Designing a minibinder for a DUF3168 protein

The target is a DUF3168 domain-containing protein from Alphaproteobacteria, or possibly one domain of it: MNPADHSLQLRQAVVAHLRSVPAVTAIVAANRIYGRRVPDNPTWPFIRYGVPDTRPYEATGQGGSDSAITVHAFARGPDEGACATLAAAIVEALSADQLPLESGLGLVSLDWQRTQVLEDGDESTDYHAIIEFSVVTTG

The starting binder has 68 residues: SFYDELTPDERAEYDKLYAAGAEFYREYGEKFRAGELTEEERELRRTRSEAFRSFRREMRRKQPERRQ

Predicted complex (target, then binder):
Amino acid sequence: MNPADHSLQLRQAVVAHLRSVPAVTAIVAANRIYGRRVPDNPTWPFIRYGVPDTRPYEATGQGGSDSAITVHAFARGPDEGACATLAAAIVEALSADQLPLESGLGLVSLDWQRTQVLEDGDESTDYHAIIEFSVVTTG
Amino acid sequence: SFYDELTPDERAEYDKLYAAGAEFYREYGEKFRAGELTEEERELRRTRSEAFRSFRREMRRKQPERRQ
């Protein structure tokens, strides 16, 4: 077993939590919050969990993980406003300190790092927010 | 990585704060998952989590300024 690899449990917890927060689901229905795969031609707006960068932490003899995770928000509009509003709702939802993990794992720290909003070309109405968090988990 | 860029003294503080946070889940994990924490236990969790978060934020503020 890999005691320091908490990435599956973290993904499941983040996705389940976002699906449960009214401020998020008022903008993106729970069935458009994806953990692994986004269907072809998805309905906008939608949310996708990103590929994590997870590193083990073993300093005290109790296994842990230090992860950089991303959440991706996609929304359309005449400017970045709708996408930025969705990203802010996601940051607030995940900053609440109430993310239980399965299999007896603990969330020691979850901290928003940055949000980057991108657009698709000069005349695009399509906006994509990349929201990064630093996460420390314990097993 | 973040941890690797800390000084030895900062790593010692990181380890102390991590251990305090991890200890909460060893002692109260079942109560936490069951939603049965007392208000004192919820406050303990918040205090330990905030201490670690504050430390990590302070260290991130320092890292751009540590070029050699």
């Amino acid at each position: 077993m890999n005691p320091a690899d908490h990435s599956l449990q973290l993904r499941q917890a983040v996705v389940a939590h976002l699906r449960s927060v009214p401020a998020v689901t008022a903008i993106v229905a729970a069935n458009r919050i994806y953990g692994r795969r986004v269907p072809d031609n998805p309905t906008w707006p939608f949310i996708r969990y990103g590929v994590p960068d997870t590193r083990p932490y073993e300093a005290t003899g109790q296994g842990g993980s230090d992860s950089a995770i991303t959440v991706h928000a996609f929304a359309r509009g005449p400017d970045e406003g709708a996408c930025a509003t969705l990203a802010a709702a996601i940051v607030e939802a995940l900053s609440a300190d109430q993310l239980p993990l399965e299999s007896g794992l603990g969330l020691v720290s979850l901290d928003w790092q940055r949000t980057q909003v991108l657009e698709d070309g000069d005349e695009s109405t399509d906006y994509h927010a990349i929201i990064e968090f630093s996460v420390v988990t314990t097993g | 990585s973040f941890y690797d860029e800390l000084t030895p003294d900062e790593r010692a503080e990181y380890d102390k704060l991590y251990a305090a946070g991890a200890e909460f889940y060893r002692e109260y994990g079942e109560k936490f998952r069951a939603g049965e924490l007392t208000e004192e236990e919820r406050e303990l969790r918040r205090t330990r989590s905030e201490a670690f978060r504050s430390f990590r934020r302070e260290m991130r503020r320092k890292q751009p300024e540590r070029r050699q």

The binder lays two helices across the target's strands and neighbouring loops. On the target, V108 and V136 form a nonpolar patch, with Y57 and T138 nearby, while D66, D97 and D111 supply negative charge. All structures and binding effects here are computed, and none has been measured.

Each mutant is compared with the baseline, the best design up to that point. Edited positions always belong to the binder, and the residues they touch belong to the target.

What does D to H at position 15 do? This aspartate, in the first helix, hydrogen bonds to target Y57.

Result: The mutant is predicted to bind worse, and its position on the target is uncertain. A bulkier, mostly neutral ring may be a poor substitute for the carboxylate, but there are no reliable contacts to check.

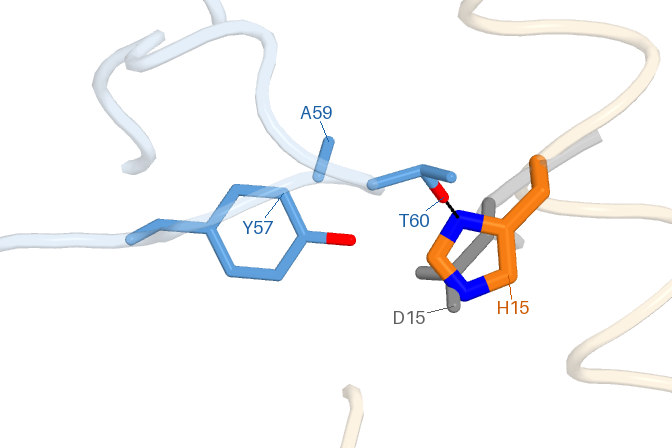
D to H at position 15 near target Y57, A59 and T60, with the old side chain gray, the new one orange and target residues blue. The close-ups each come from a single predicted structure, whose polar contacts are dashed; the text goes by what most predictions agree on, which may be fewer bonds.

How about F to E at position 52? From the second helix, the phenylalanine rests against V108 and V136.

Result: Predicted binding is weaker. The binder adopts a different pose, with E52 forming a salt bridge to target R114. Two valines offer nothing to a charge, so the likely cost is the loss of their nonpolar cover.

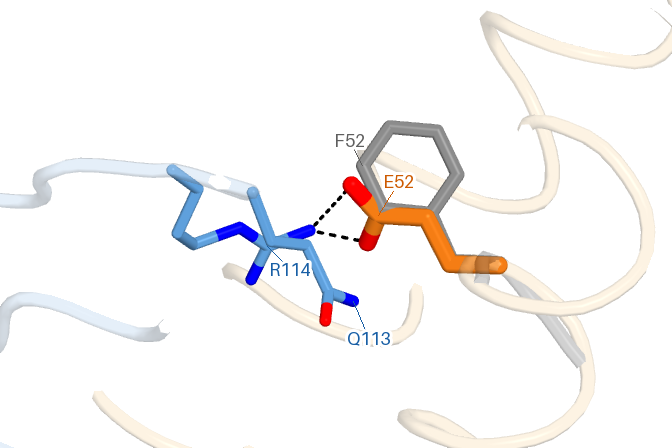
F to E at position 52 with target Q113 and R114, the old binder laid onto the new pose.

What follows from Y to I at position 18 with R to N at position 33, both in the first helix? The tyrosine touches Y57, V108, V136 and T138, and hydrogen bonds to T138 and the G63 backbone. The arginine only grazes L101, G104 and L105.

Result: The pair comes out behind in the prediction. I18 keeps only Y57 and V136, while N33 bonds to the L105 backbone. Binder Y25 shifts from L107 to L105, and binder F32 leaves P100. Losing the tyrosine's reach is a plausible cause, though the two edits cannot be separated.

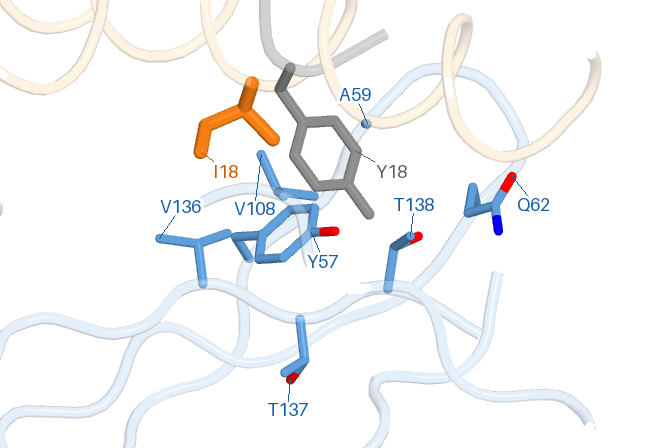
Y to I at position 18 among target Y57, A59, Q62, V108, V136, T137 and T138.

What about G to A at position 21 with S to N at position 49? The glycine, in the first helix, hardly reaches V108. The serine, in the second, hydrogen bonds to D97.

Result: This mutant is predicted to bind better, and both edits enter the baseline. A21 and N49 each contact V108, and N49 trades the D97 bond for one to the L107 backbone. Slightly larger side chains probably fill space around the valine, and alanine also suits a helix better than glycine. Either edit, or both, could be responsible.

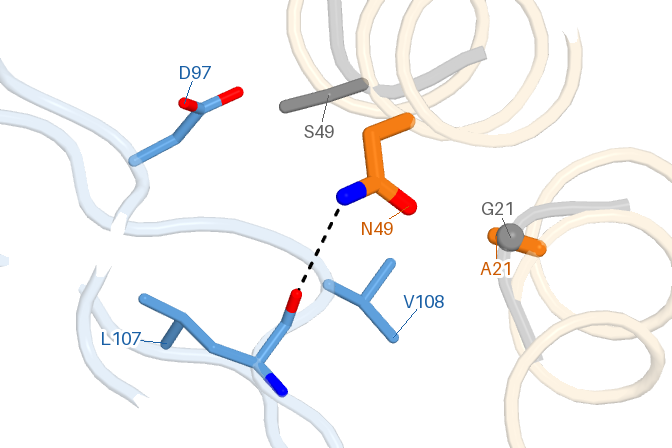
S to N at position 49 and G to A at position 21, with target D97, L107 and V108.

Does R to K at position 53 matter? In the current baseline, this second-helix arginine lies against S109 and forms a salt bridge with D111.

Result: Predicted binding is essentially unchanged, so the baseline stays. K53 touches D111 without the salt bridge, which suggests that this charge pair contributes little.

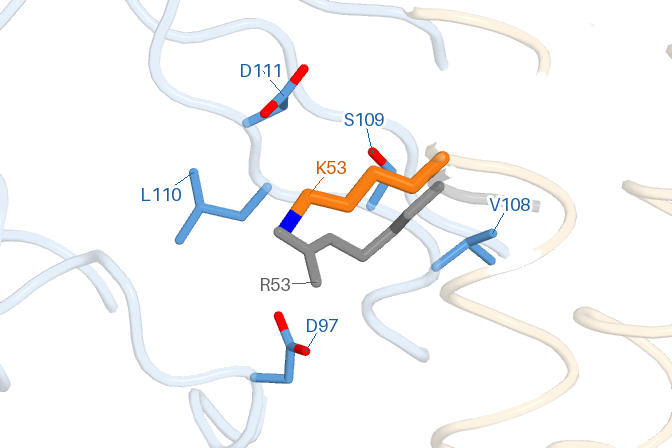
R to K at position 53 beside target D97, V108, S109, L110 and D111.

And R to Q at position 53, replacing that same partner of S109 and D111?

Result: Glutamine comes out ahead in the prediction and is carried forward. It hydrogen bonds to S109 and the L110 backbone while still touching D111, and binder R57 gains packing against D111. An amide both donates and accepts hydrogen bonds, which may suit this strand better than either long, positive side chain.

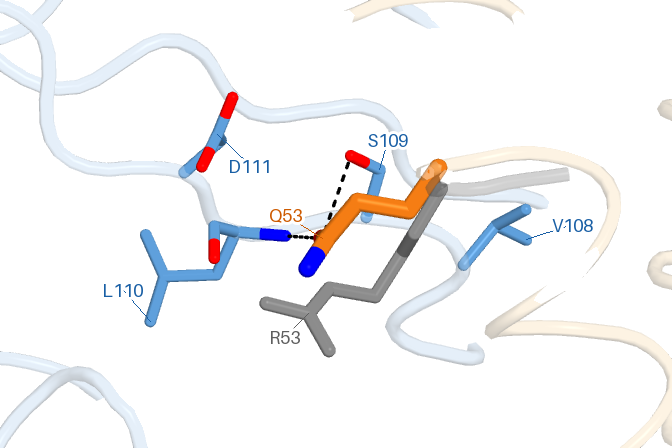
R to Q at position 53 beside target V108, S109, L110 and D111.

What happens with Y to F at position 18 and R to W at position 60? The tyrosine now hydrogen bonds to T138 and the backbones of Q62 and G63, amid broad packing. The arginine, in the second helix, touches Q113 and bonds to S134.

Result: The prediction puts this mutant behind. F18 retains most of the packing but has no hydroxyl to bond with, and W60 keeps Q113 but loses S134. Binder Q53 swaps its S109 bond for one to D111, and binder R46 loses a salt bridge to D97. The missing polar links may explain the drop, with neither edit singled out.

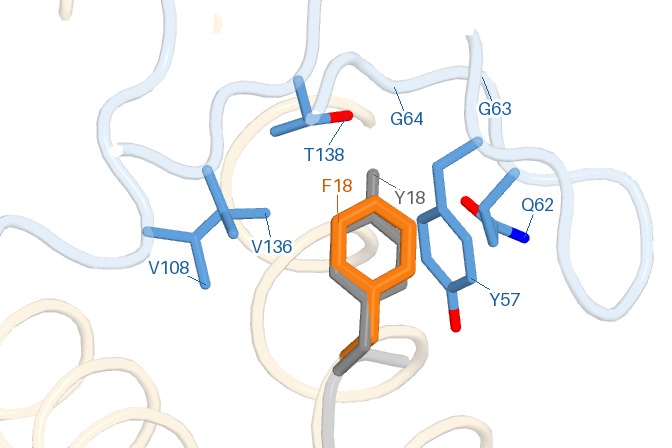
Y to F at position 18 among target Y57, Q62, G63, G64, V108, V136 and T138.

How do R to I at position 26 and R to M at position 60 fare together? R26, in the first helix, hydrogen bonds to Q62, and R60 meets Q113 and S134 as before.

Result: Predicted binding is much weaker. I26 merely rests on Q62, M60 scarcely reaches its neighbours, and the bridge from binder R46 to D97 disappears. Both edits offer hydrocarbon-rich side chains to polar partners, a likely mismatch, though their shares are unknown.

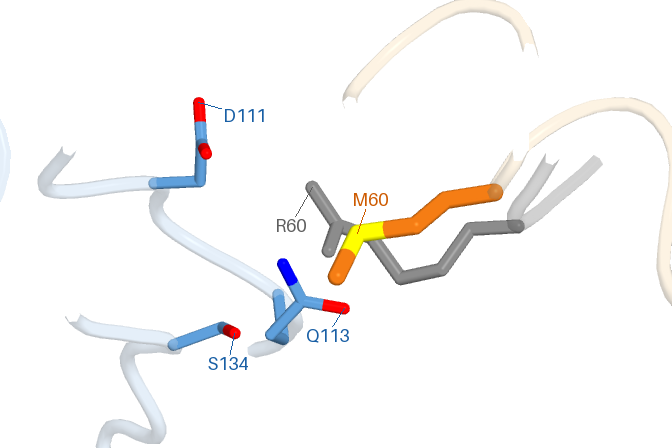
R to M at position 60 near target D111, Q113 and S134.

What of R to I at position 42, where the second helix just brushes Q98?

Result: The prediction is about level, and the edit is not kept. I42 makes no consistent contact with the target, so this position seems peripheral.

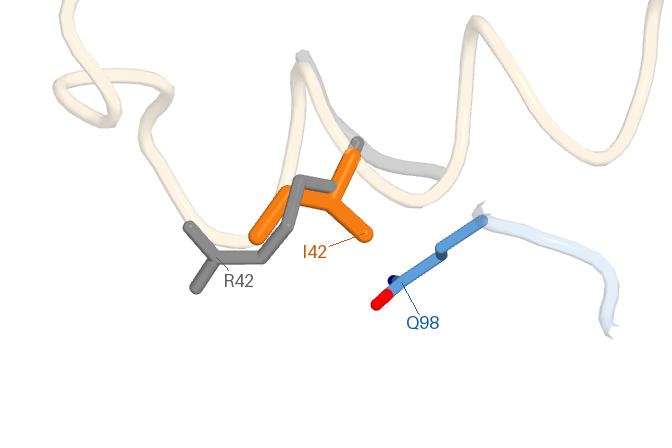
R to I at position 42 near target Q98.

What does A to E at position 22 bring? This first-helix alanine sits against Q62 and T138, and its backbone hydrogen bonds to Q62.

Result: The mutant is predicted to bind far worse, with no dependable placement on the target. A long, charged side chain probably cannot fit where a methyl group sat.

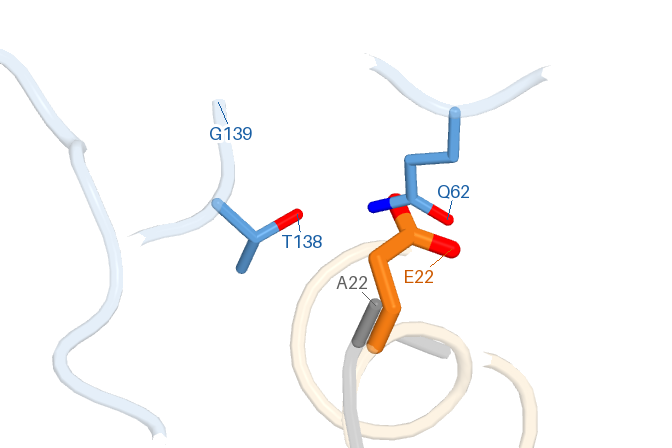
A to E at position 22 near target Q62, T138 and G139, the mutant laid onto the earlier pose.

Consider R to M at position 56, in the second helix. The arginine forms a salt bridge with D66, hydrogen bonds to S134 and lies against V136. Which way does the prediction go?

Result: The mutant falls far behind in the prediction, and its pose is uncertain. Methionine could cover the valine but presumably cannot replace either polar link.

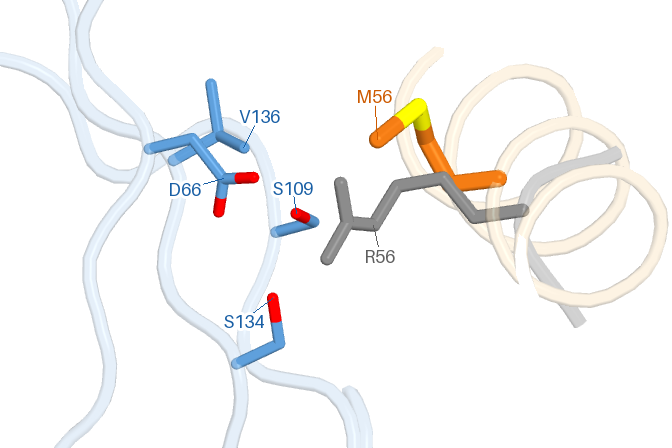
R to M at position 56 among target D66, S109, S134 and V136.

What about R to K at position 56, facing the same D66, S134 and V136?

Result: Lysine is also predicted to bind much worse, again without a trustworthy pose. Positive charge alone appears insufficient. Arginine's longer reach and flat, branched tip may be what lets it engage D66 and S134 at once.

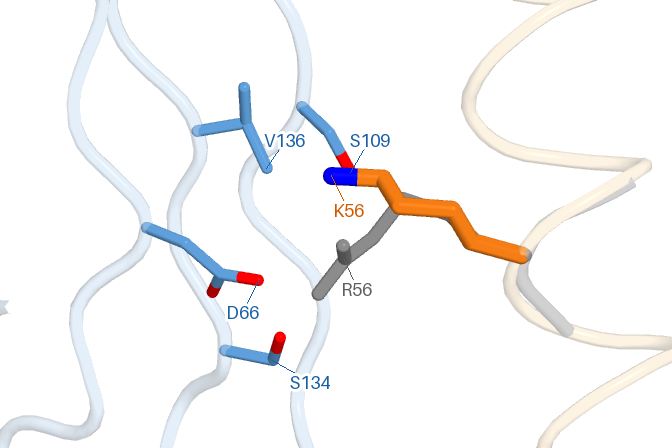
R to K at position 56 among target D66, S109, S134 and V136, the mutant laid onto the earlier pose.

How does D to S at position 4 play out? The aspartate, in the binder's opening loop, forms a salt bridge with target R55.

Result: Predicted binding drops sharply. S4 has no lasting target contact, binder D15 loses its bond to Y57, and binder Y18 leaves Y57 and T138. The bridge may help hold this end of the binder in place.

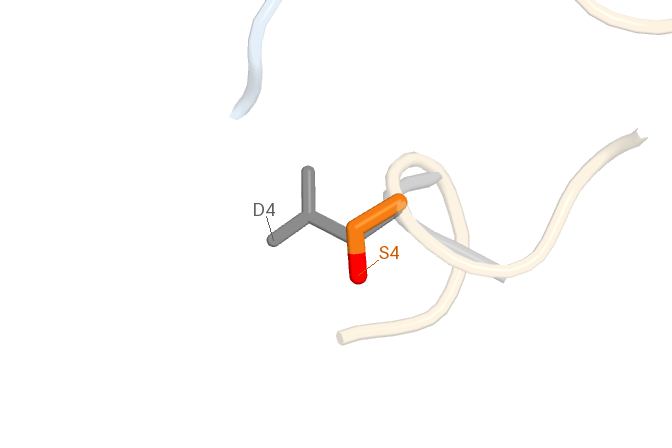
D to S at position 4, the old binder laid onto the new pose, with no target residue close enough to draw.

What comes of A to G at position 19 with Y to R at position 25, both in the first helix? The alanine touches target T60. The tyrosine covers G106, L107 and T138 and hydrogen bonds to the L107 backbone.

Result: The pair comes out far behind in the prediction and cannot be placed reliably. Glycine may loosen the helix, and arginine may fit poorly on a largely uncharged surface. Either could account for the loss.

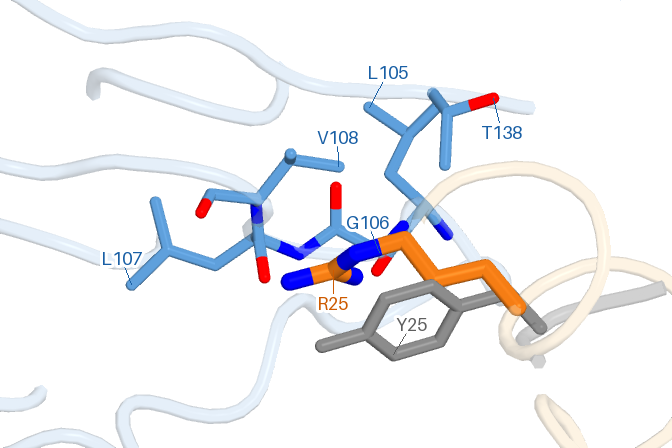
Y to R at position 25 near target L105, G106, L107, V108 and T138, the mutant laid onto the earlier pose.

What does R to Q at position 45 change? This second-helix arginine hydrogen bonds to the D97 backbone.

Result: Predicted binding is stronger, and the edit joins the baseline. Q45 simply rests against D97. Elsewhere, binder Y18 gains packing on Q62 and G64 and binder Y25 on V108, while binder Y3, Y14 and D15 let go of Y57. The local contact does not explain the gain, but the shorter side chain may let the binder settle differently.

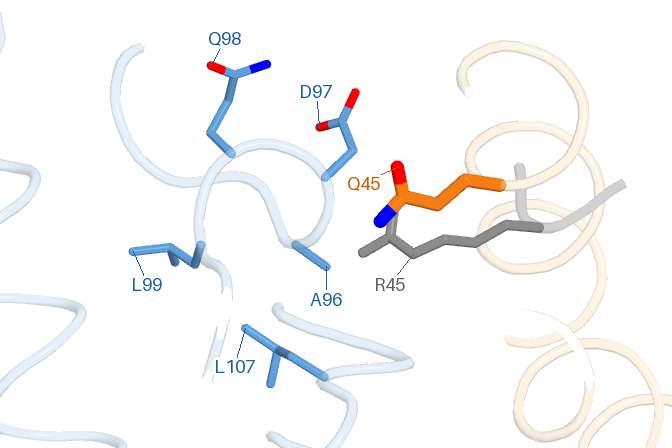
R to Q at position 45 near target A96, D97, Q98, L99 and L107.

How about R to K at position 46 with R to E at position 57? These second-helix arginines touch and form salt bridges with D97 and D111, respectively.

Result: The mutant is predicted to bind worse. Both new residues touch the same partners, but both bridges are gone, and E57 brings negative charge close to D111. Repulsion is a reasonable suspect, although the lysine may contribute too.

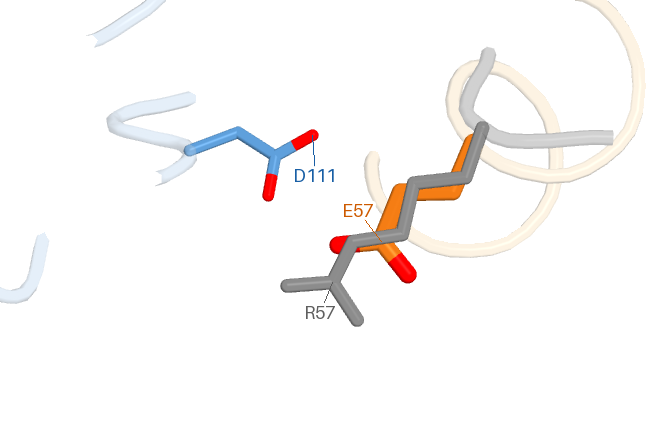
R to E at position 57 beside target D111.

What happens with S to Y at position 1, where the tip of the opening loop touches E58?

Result: Tyrosine comes out behind in the prediction. It only skims target P56, and binder Y18 loses its contact with G64. The large ring may not fit where serine did, though these small changes explain little.

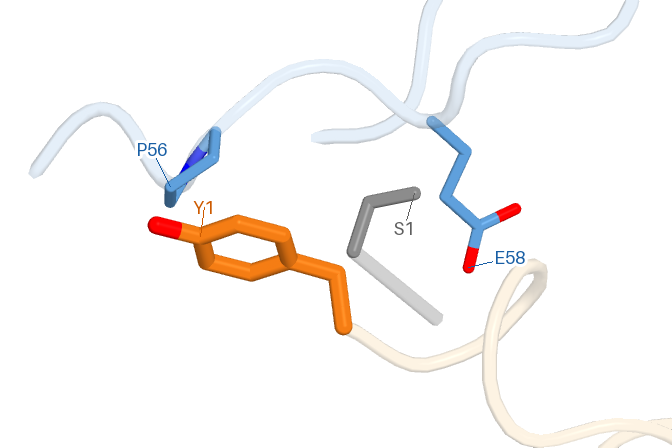
S to Y at position 1 near target P56 and E58.

What does R to K at position 56 do in the current baseline? The arginine still engages D66, S134 and V136, and now also lies near the like charge of target R55.

Result: Once again predicted binding is far weaker and the pose is unresolved. The apparent need for arginine holds in both backgrounds.

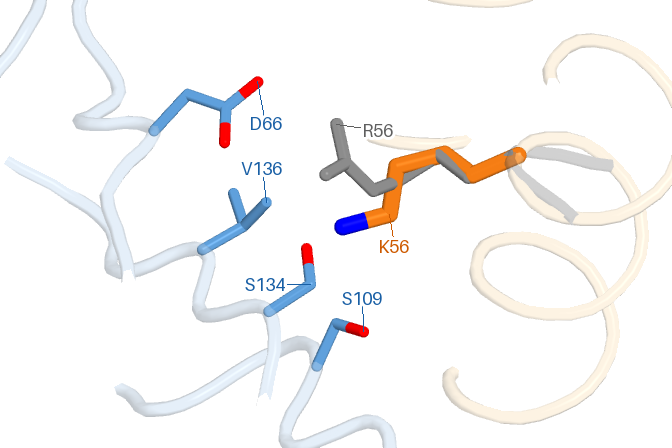
R to K at position 56 in the newer baseline, laid onto the earlier pose with target D66, S109, S134 and V136.

The best design overall carries G to A at position 21, R to Q at position 45, S to N at position 49 and R to Q at position 53. It is predicted to bind far better than the start, with a confidently modelled interface.

Its sequence is: SFYDELTPDERAEYDKLYAAAAEFYREYGEKFRAGELTEEERELQRTRNEAFQSFRREMRRKQPERRQ

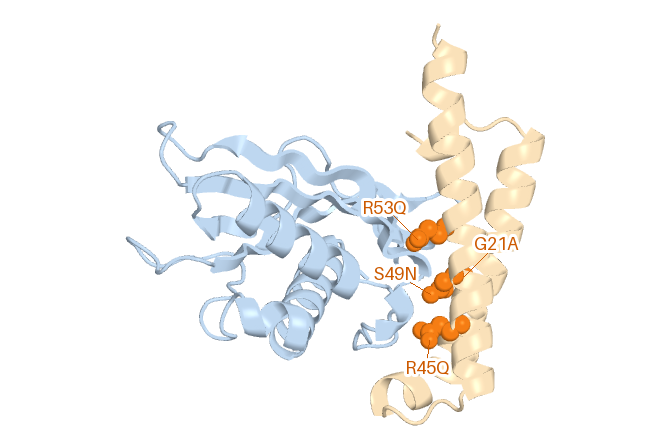
The final complex, with the target pale blue, the binder pale orange and the changed side chains as orange spheres.

So what does this target want? The predictions favor a close cover over its V108 and V136, supplied by binder F52, Y18 and Y25, with A21 and N49 filling in. The evidence is direct for F52, while the other four were changed only in pairs. Binder position 22 appears to need a small residue.

Around that patch, the predictions favor particular polar side chains on the binder. Position 56 needs arginine for target D66 and S134. Glutamine does better than arginine at 53, along target S109 to D111, and at 45, beside target D97. Binder S1, D4 and D15 are best kept, as, more tentatively, are R26, R46, R57 and R60, whereas position 42 seems tolerant. The predictions argue against placing charge on the valine patch, putting an acid next to target D111, offering nonpolar side chains to polar partners, and assuming that lysine can always stand in for arginine.